# Changing a nanobody against a phosphopantetheine-binding protein

Our target is a phosphopantetheine-binding protein from Gammaproteobacteria.

Target sequence: LTSVVDRSESDQPQNPAEEILFEILNRLFTNMPIKLDSDFFDDLGGHSLLAAVLISNLRVHTEYSHLTIQNLYQARRVGAIAALM

Starting nanobody, numbered sequentially along the chain: EVQLVESGGGVVQPGGSLRLSCAASGSIFGVLLFAWYRQAPGKQRELVALILRDGETLSADSVKGRFTISRVNAKDTVYLQMNSLRPEDTALYYCYMVRWRGGDLEEYWGQGTLVTVSS

Predicted starting complex, target first:
């Protein structure tokens, strides 16, 4: 139980980049718990189109315009994606 | 409110080339990407290539190096240049657009243009 609660608390966005990422992901993947260790592809069901939608949305924010689709494929996990932001 | 109209399909021999065009009418404010999909008889619709509003592209492995998606700046027209065509490229090709509007994703599909590669 503590491990589940720890994951819930540790999975809350803790900086502006994570807040933006979670906001977009929650709109793309409704009815799904989003966690920092979630795999965008295997856990959330992402694919090439959704990866492109995510990156295009993130690039609306100029501070994240460096992030590419390839970065997403290599990082895979939500926390790893956020670390590249 | 957005209409996508494809053109450029036809019959071509293996090794040939075709260029598909997709014209978007109406407002494309909030566009995130354009894409080309294709569907061969009895198969699932599959992504061929996409282009983000800022120009980054992605192509399916099956067409990489042979097909190029492009968009002219400030135009509502997207192209798919198809080179070195093979019989397995035979399909109905669809133009596709996604935009973000009021916190929602809106998807738009064209009616499709048929490409037949036949020896």
């Amino acid at each position: 139980l503590t491990s589940v609660v720890d994951r819930s608390e540790s999975d809350q966005p803790q900086n502006p980049a994570e807040e933006i990422l979670f906001e977009i992901l929650n709109r793309l993947f409704t009815n799904m718990p989003i966690k920092l260790d979630s795999d965008f592809f295997d856990d959330l069901g992402g694919h090439s189109l959704l990866a492109a939608v995510l990156i295009s949305n993130l690039r609306v924010h100029t501070e994240y315009s460096h992030l590419t689709i390839q970065n997403l494929y290599q990082a895979r996990r939500v926390g790893a994606i956020a670390a590249l932001m | 409110e957005v209409q996508l109209v494809e053109s450029g399909g036809g019959v071509v021999q293996p090794g040939g080339s075709l260029r598909l065009s997709c014209a978007a009418s109406g407002s494309i404010f909030g566009v995130l990407l354009f894409a080309w999909y294709r569907q061969a008889p009895g198969k699932q619709r599959e992504l061929v290539a996409l282009i983000l509003r800022d120009g980054e592209t992605l192509s399916a492995d099956s067409v990489k190096g042979r097909f190029t998606i492009s968009r002219v700046n400030a135009k509502d027209t997207v192209y798919l240049q198809m080179n070195s065509l093979r019989p397995e490229d035979t399909a109905l090709y669809y133009c596709y657009m996604v935009r973000w509007r009021g916190g929602d994703l809106e998807e738009y599909w064209g009616q499709g243009t048929l490409v037949t590669v036949s020896s």

All the structures and outcomes we discuss are computed predictions about the binding interface, and none is measured.

## Leu105Met

We begin in the binder's CDR3 loop, where Leu105 rests against the target's Leu28 and Val53. We make it methionine.

The modelled interface improves, and we keep the change. Met105 retains only the Val53 contact, so the contacts alone do not explain the gain.

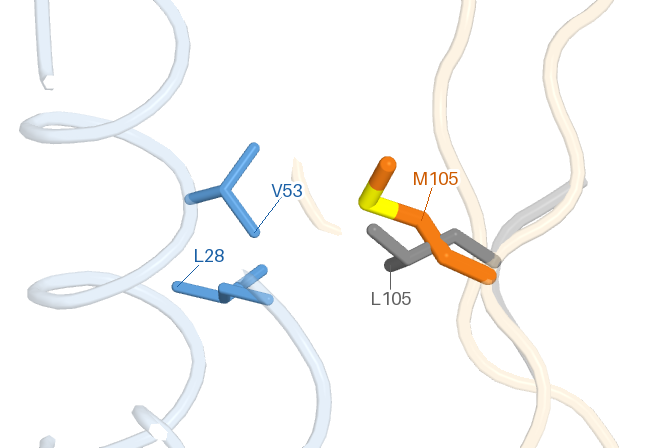
Leu105Met, with the old side chain gray, the new one orange, and the target's Leu28 and Val53 blue. In every panel, a dashed line is a polar contact in that particular model; a bond that most other predictions lack is treated as absent in the text.

## Val31Leu

Next, Val31 in CDR1 becomes the larger leucine. The valine has no consistent partner on the target.

The change is predicted to be tolerated, with no clear gain, so valine stays. Leu31 finds no partner either, which probably explains the indifference, although the binder's Trp100 loses contact with target Asn57.

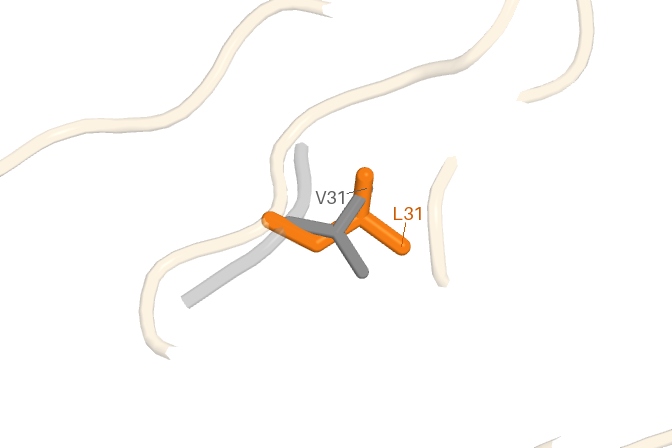
Val31Leu, with no target residue near enough to draw.

## Arg53Ser and Glu56Ser

Two CDR2 residues now become serine. Arg53 grazes the target's Ser56 and Val60. Glu56 lies against target Arg59 and Ile69, forming a salt bridge with the first and a hydrogen bond to the backbone of the second.

The predicted effect is strongly negative, and the nanobody can no longer be placed reliably. Serine is probably too short to replace either residue, but this variant cannot separate the two losses.

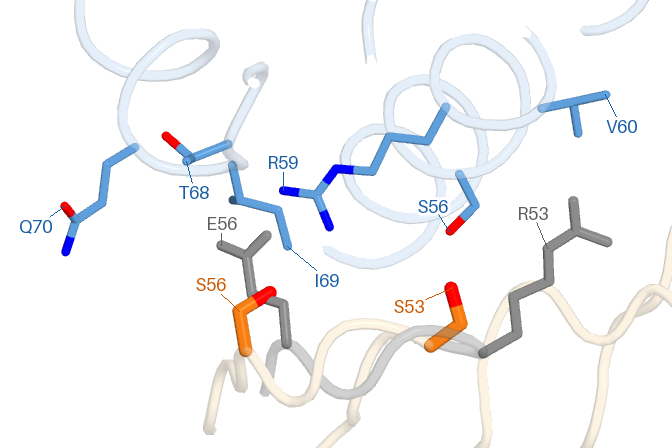
Arg53Ser and Glu56Ser near target Ser56, Arg59, Val60 and Ile69.

## Leu58Asp and Met105Leu

Leu58 in CDR2, which brushes the target's Ser48 and Tyr73, becomes aspartate. Met105, against target Val53, returns to leucine.

The modelled interface deteriorates. Asp58 only skims Tyr73, while Leu105 regains target Leu28 and the binder's Leu50 picks up target Leu49. Undoing our earlier gain could account for the decline, leaving the aspartate's role uncertain.

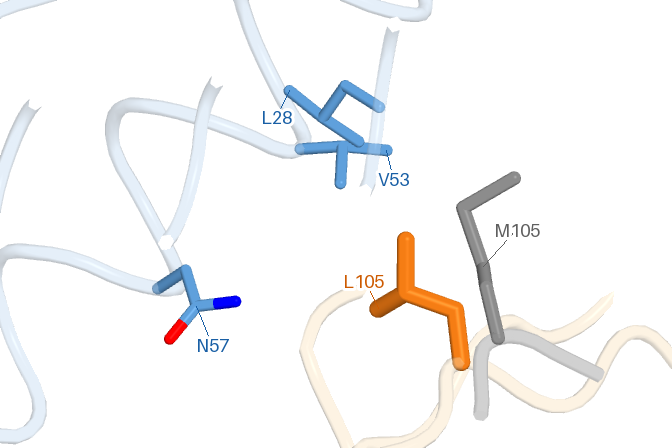
Met105Leu beside target Leu28, Val53 and Asn57.

## Phe29Ser and Met105Phe

Phe29 in CDR1, without a lasting target contact, becomes serine. Met105, touching target Val53, becomes phenylalanine.

This pair is predicted to be advantageous, and both changes enter the best design so far. Ser29 remains unengaged, whereas Phe105 reaches the target's Ile24, Arg27, Leu28 and Val53. In CDR2, Leu50, Leu52 and Arg53 gain contacts with target Leu49, Ser56 and Val60, respectively, while the binder's Glu56 leaves target Ile69. The ring plausibly fills a largely hydrophobic patch between helices, though we cannot credit it alone.

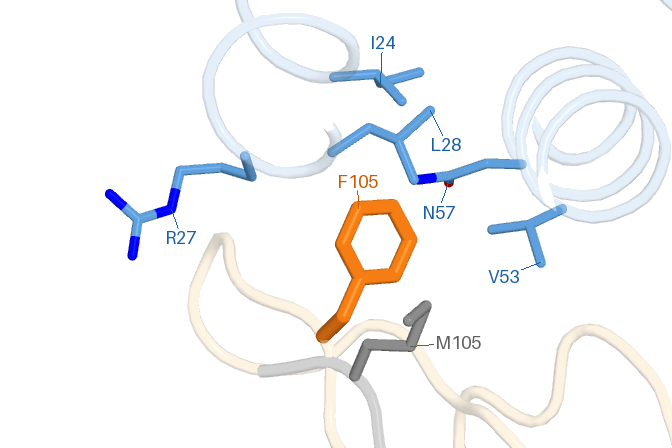
Met105Phe among target Ile24, Arg27, Leu28 and Val53.

## Leu32Phe and Trp100Tyr

Leu32 in CDR1 touches target Ser56 and Asn57, with a backbone hydrogen bond to the serine. Trp100 in CDR3 meets target Glu23, Arg27 and Asn57. They become phenylalanine and tyrosine, respectively.

The combination is predicted to be severely damaging, leaving no dependable binding arrangement. A ring at position 32 might crowd the hydrogen bond, and the smaller ring at 100 might cover less surface.

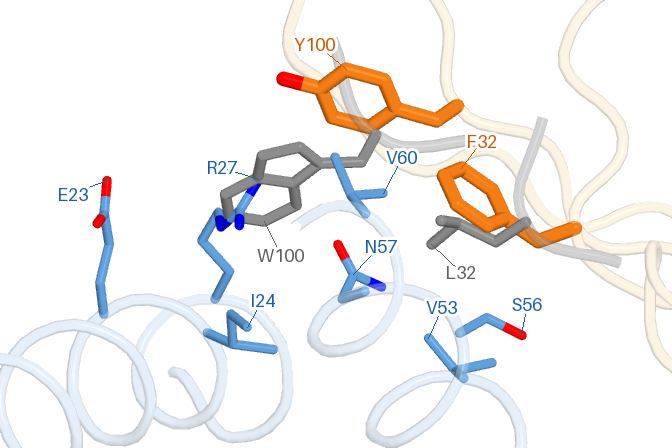
Leu32Phe and Trp100Tyr near target Glu23, Arg27, Ser56 and Asn57.

## Arg53Ser

Now we take Arg53Ser alone. In the best design so far, this arginine leans on the target's Val60.

The modelled interface deteriorates sharply, and the binder's placement becomes uncertain. Arginine has a hydrocarbon stem as well as a charge, and that long reach may be what serine lacks.

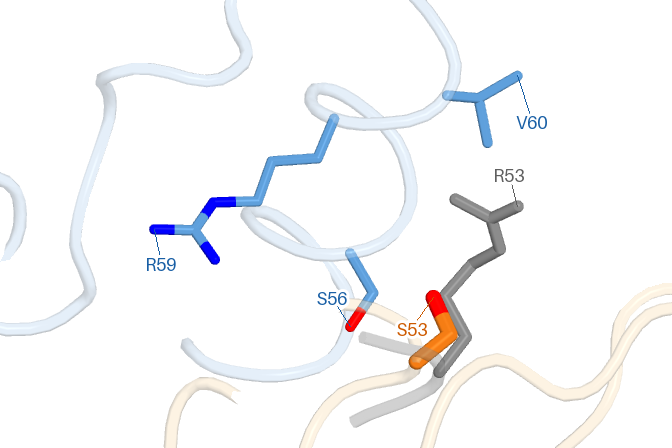
Arg53Ser beside target Ser56, Arg59 and Val60.

## Leu58Val and Asp104Leu

The binder's Leu58, now against target Ile69, shortens to valine. Asp104 in CDR3, salt-bridged to target Arg27, becomes leucine.

Here the predicted effect is strongly negative. Val58 scarcely reaches Ile69, and Leu104 has no stable partner. The binder's Trp100 and Phe105 also lose target Glu23 and Ile24, respectively. Perhaps the salt bridge holds CDR3 in place, although either change could contribute.

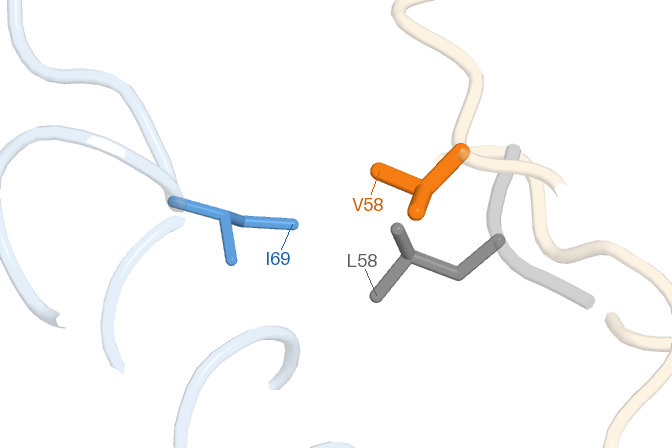
Leu58Val beside target Ile69.

## Leu33Pro

Back in CDR1, Leu33 nestles against the target's Leu49, Ala52 and Val53. What happens with proline?

It is predicted to be highly damaging, and no convincing complex emerges. Proline offers less hydrophobic reach, restricts the backbone and removes an amide hydrogen, any of which could matter here.

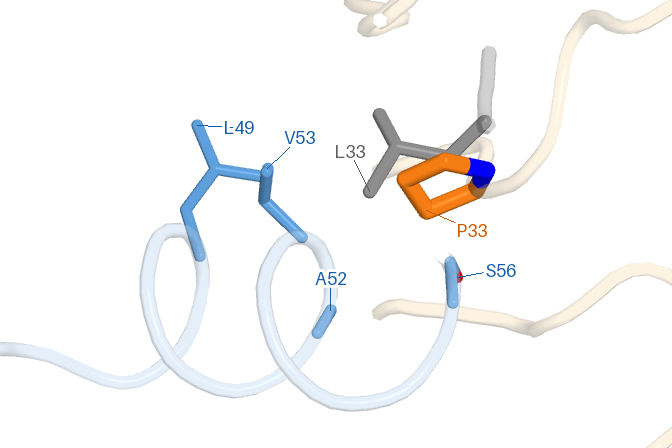
Leu33Pro facing target Leu49, Ala52 and Val53.

## Trp100Tyr and Asp104Thr

Within CDR3, Trp100 becomes tyrosine and Asp104 becomes threonine. The tryptophan touches target Glu23, Arg27 and Asn57, and the aspartate pairs with that same arginine.

The predicted effect is negative. Tyr100 keeps Arg27 and Asn57 but loses Glu23, and Thr104 makes no steady contact. The binder's Leu58 and Phe105 lose target Ile69 and Ile24, respectively. Again the Ile24 contact disappears along with the salt bridge, suggesting that Asp104 helps position its neighbour.

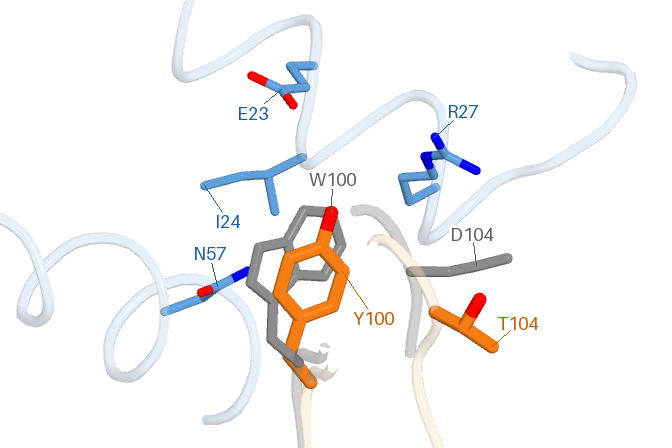
Trp100Tyr and Asp104Thr near target Glu23, Ile24, Arg27 and Asn57.

## Leu52Glu

Leu52 in CDR2 sits against the target's Ser56 and Ile69. This variant puts glutamate there.

The modelled interface deteriorates greatly, with no trustworthy placement left. The likely cost is burying a charged group where leucine meets partly nonpolar surface.

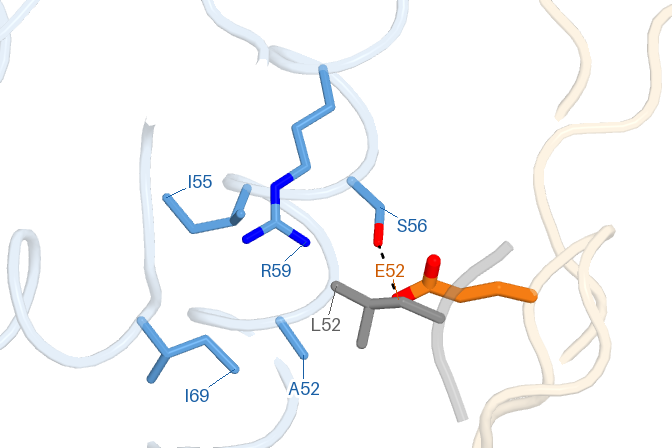
Leu52Glu among target Ala52, Ile55, Ser56, Arg59 and Ile69.

## Glu56Leu

Now consider the opposite swap: the binder's Glu56, salt-bridged to target Arg59, becomes leucine.

The change is predicted to be very damaging. Leu56 touches target Ile69, but the bridge is gone, and the binder's Leu50 loses target Leu49. A new hydrophobic contact apparently cannot repay the lost charge pairing.

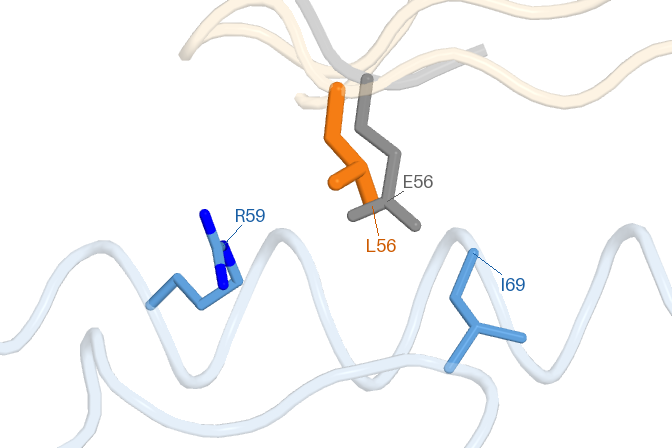
Glu56Leu beside target Arg59 and Ile69.

## Leu50Thr

Leu50 in CDR2 contacts the target's Leu49 and Ala52. We replace it with threonine.

We get a strongly negative predicted effect, and the binder's position is unresolved. Shorter and more polar, threonine probably covers this hydrophobic surface poorly.

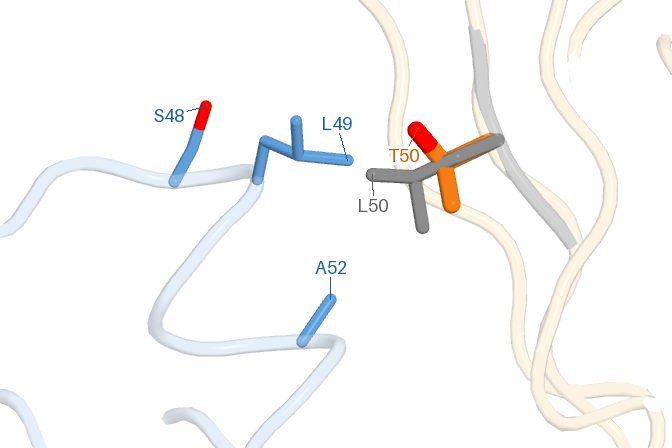
Leu50Thr, laid onto the earlier design's pose, near target Ser48, Leu49 and Ala52.

## Leu52Asp and Asp54Glu

Staying in CDR2, Leu52, against target Ser56 and Ile69, becomes aspartate. Asp54, salt-bridged to target Arg59, lengthens to glutamate.

Together they are predicted to be severely damaging, and no reliable complex forms. That echoes the earlier acid at binder position 52, which may suffice as an explanation. We cannot judge Asp54Glu separately.

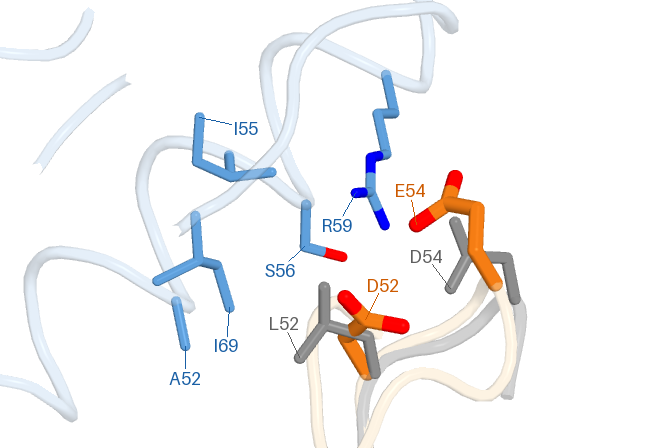
Leu52Asp and Asp54Glu, laid onto the earlier design's pose, near target Ser56, Arg59 and Ile69.

## Leu32Val and Asp104Ile

The binder's Leu32, against target Ser56 and Asn57, becomes valine. Its Asp104, paired with target Arg27, becomes isoleucine.

The modelled interface deteriorates drastically, leaving no contacts we can trust. Isoleucine cannot form the salt bridge, and valine may fit CDR1 poorly, but their shares are unknown.

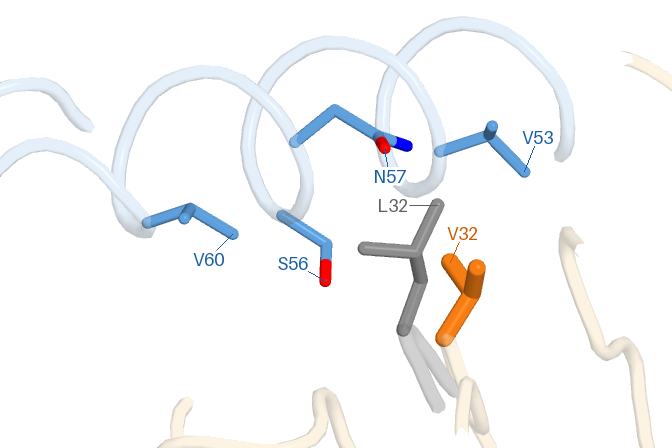
Leu32Val near target Val53, Ser56, Asn57 and Val60.

## Leu50Phe and Trp100Arg

The binder's Leu50, touching target Leu49 and Ala52, becomes phenylalanine. Its Trp100, against target Glu23, Arg27 and Asn57, becomes arginine.

The predicted effect is positive, and we carry both forward. Phe50 contacts target Ala52 and Ile69, while the binder's Leu58 gives up Ile69. Arg100 forms a salt bridge with Glu23, though it sits close to the positive Arg27. The ring's reach, the new charge pair, or both may outweigh that repulsion.

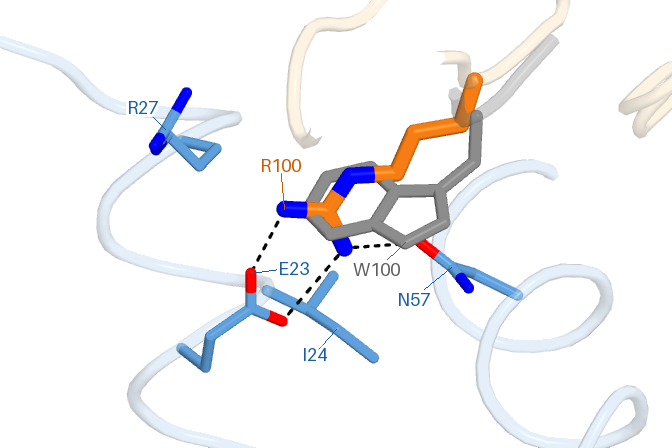
Trp100Arg among target Glu23, Ile24, Arg27 and Asn57.

## Arg100Gln and Gly103Tyr

In CDR3, Arg100, paired with target Glu23, becomes glutamine. Gly103, which makes a backbone hydrogen bond to target Arg27, becomes tyrosine.

This variant is predicted to be highly damaging, with no credible docking arrangement. Glutamine lacks the charge for a salt bridge, and tyrosine may disfavor a loop shape that glycine allows. Either could be responsible.

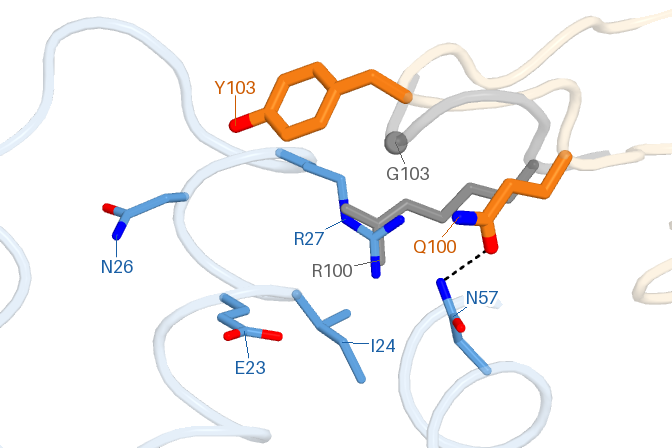
Arg100Gln and Gly103Tyr near target Glu23, Asn26 and Arg27.

## Phe50Tyr and Asp54Glu

The binder's Phe50, against target Ala52 and Ile69, becomes tyrosine. Its Asp54, paired with target Arg59, becomes glutamate.

Although both swaps are conservative, the modelled interface deteriorates severely, and the binder's orientation is in doubt. The hydroxyl may be buried without a partner, or the longer acid may misalign the bridge. Neither change is isolated.

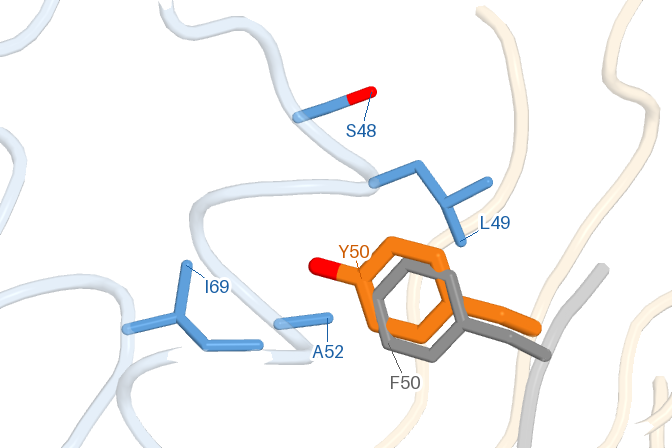
Phe50Tyr near target Ser48, Leu49, Ala52 and Ile69.

## Phe29Ser, Leu50Phe, Trp100Arg and Leu105Phe together

Our best design overall carries these four changes. Its interface is confidently modelled and improves greatly on the start.

Final sequence: EVQLVESGGGVVQPGGSLRLSCAASGSISGVLLFAWYRQAPGKQRELVAFILRDGETLSADSVKGRFTISRVNAKDTVYLQMNSLRPEDTALYYCYMVRRRGGDFEEYWGQGTLVTVSS

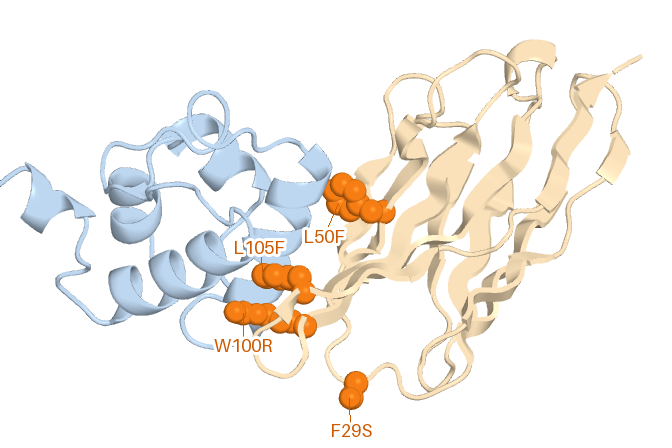
The whole final complex, with the target pale blue, the binder pale orange and the changed side chains as orange spheres.

So what does this target want? The predictions favor a hydrophobic centre, with the binder's Leu33, Phe50 and Leu52 covering target Leu49, Ala52, Val53 and Ile69. The binder's Tyr96 and Val98 join in, though neither is varied. Beside them, its Phe105 reaches target Ile24 and Leu28, its Leu32 meets target Ser56 and Asn57, and its long Arg53 reaches target Val60.

Around that centre, the predictions favor complementary charges: binder Asp54 and Glu56 for target Arg59, binder Asp104 for target Arg27, and binder Arg100 for target Glu23. The binder's Gly103 adds a backbone hydrogen bond. Several of these preferences, including Phe50, Arg100 and Phe105, rest on paired changes.

The clearest things to avoid in the binder, by these predictions, are proline at 33, a small polar residue at 50 or 53, an acid at 52, and losing the acid at 56. Paired changes also argue for leaving Leu32, Asp54, Gly103 and Asp104 as they are.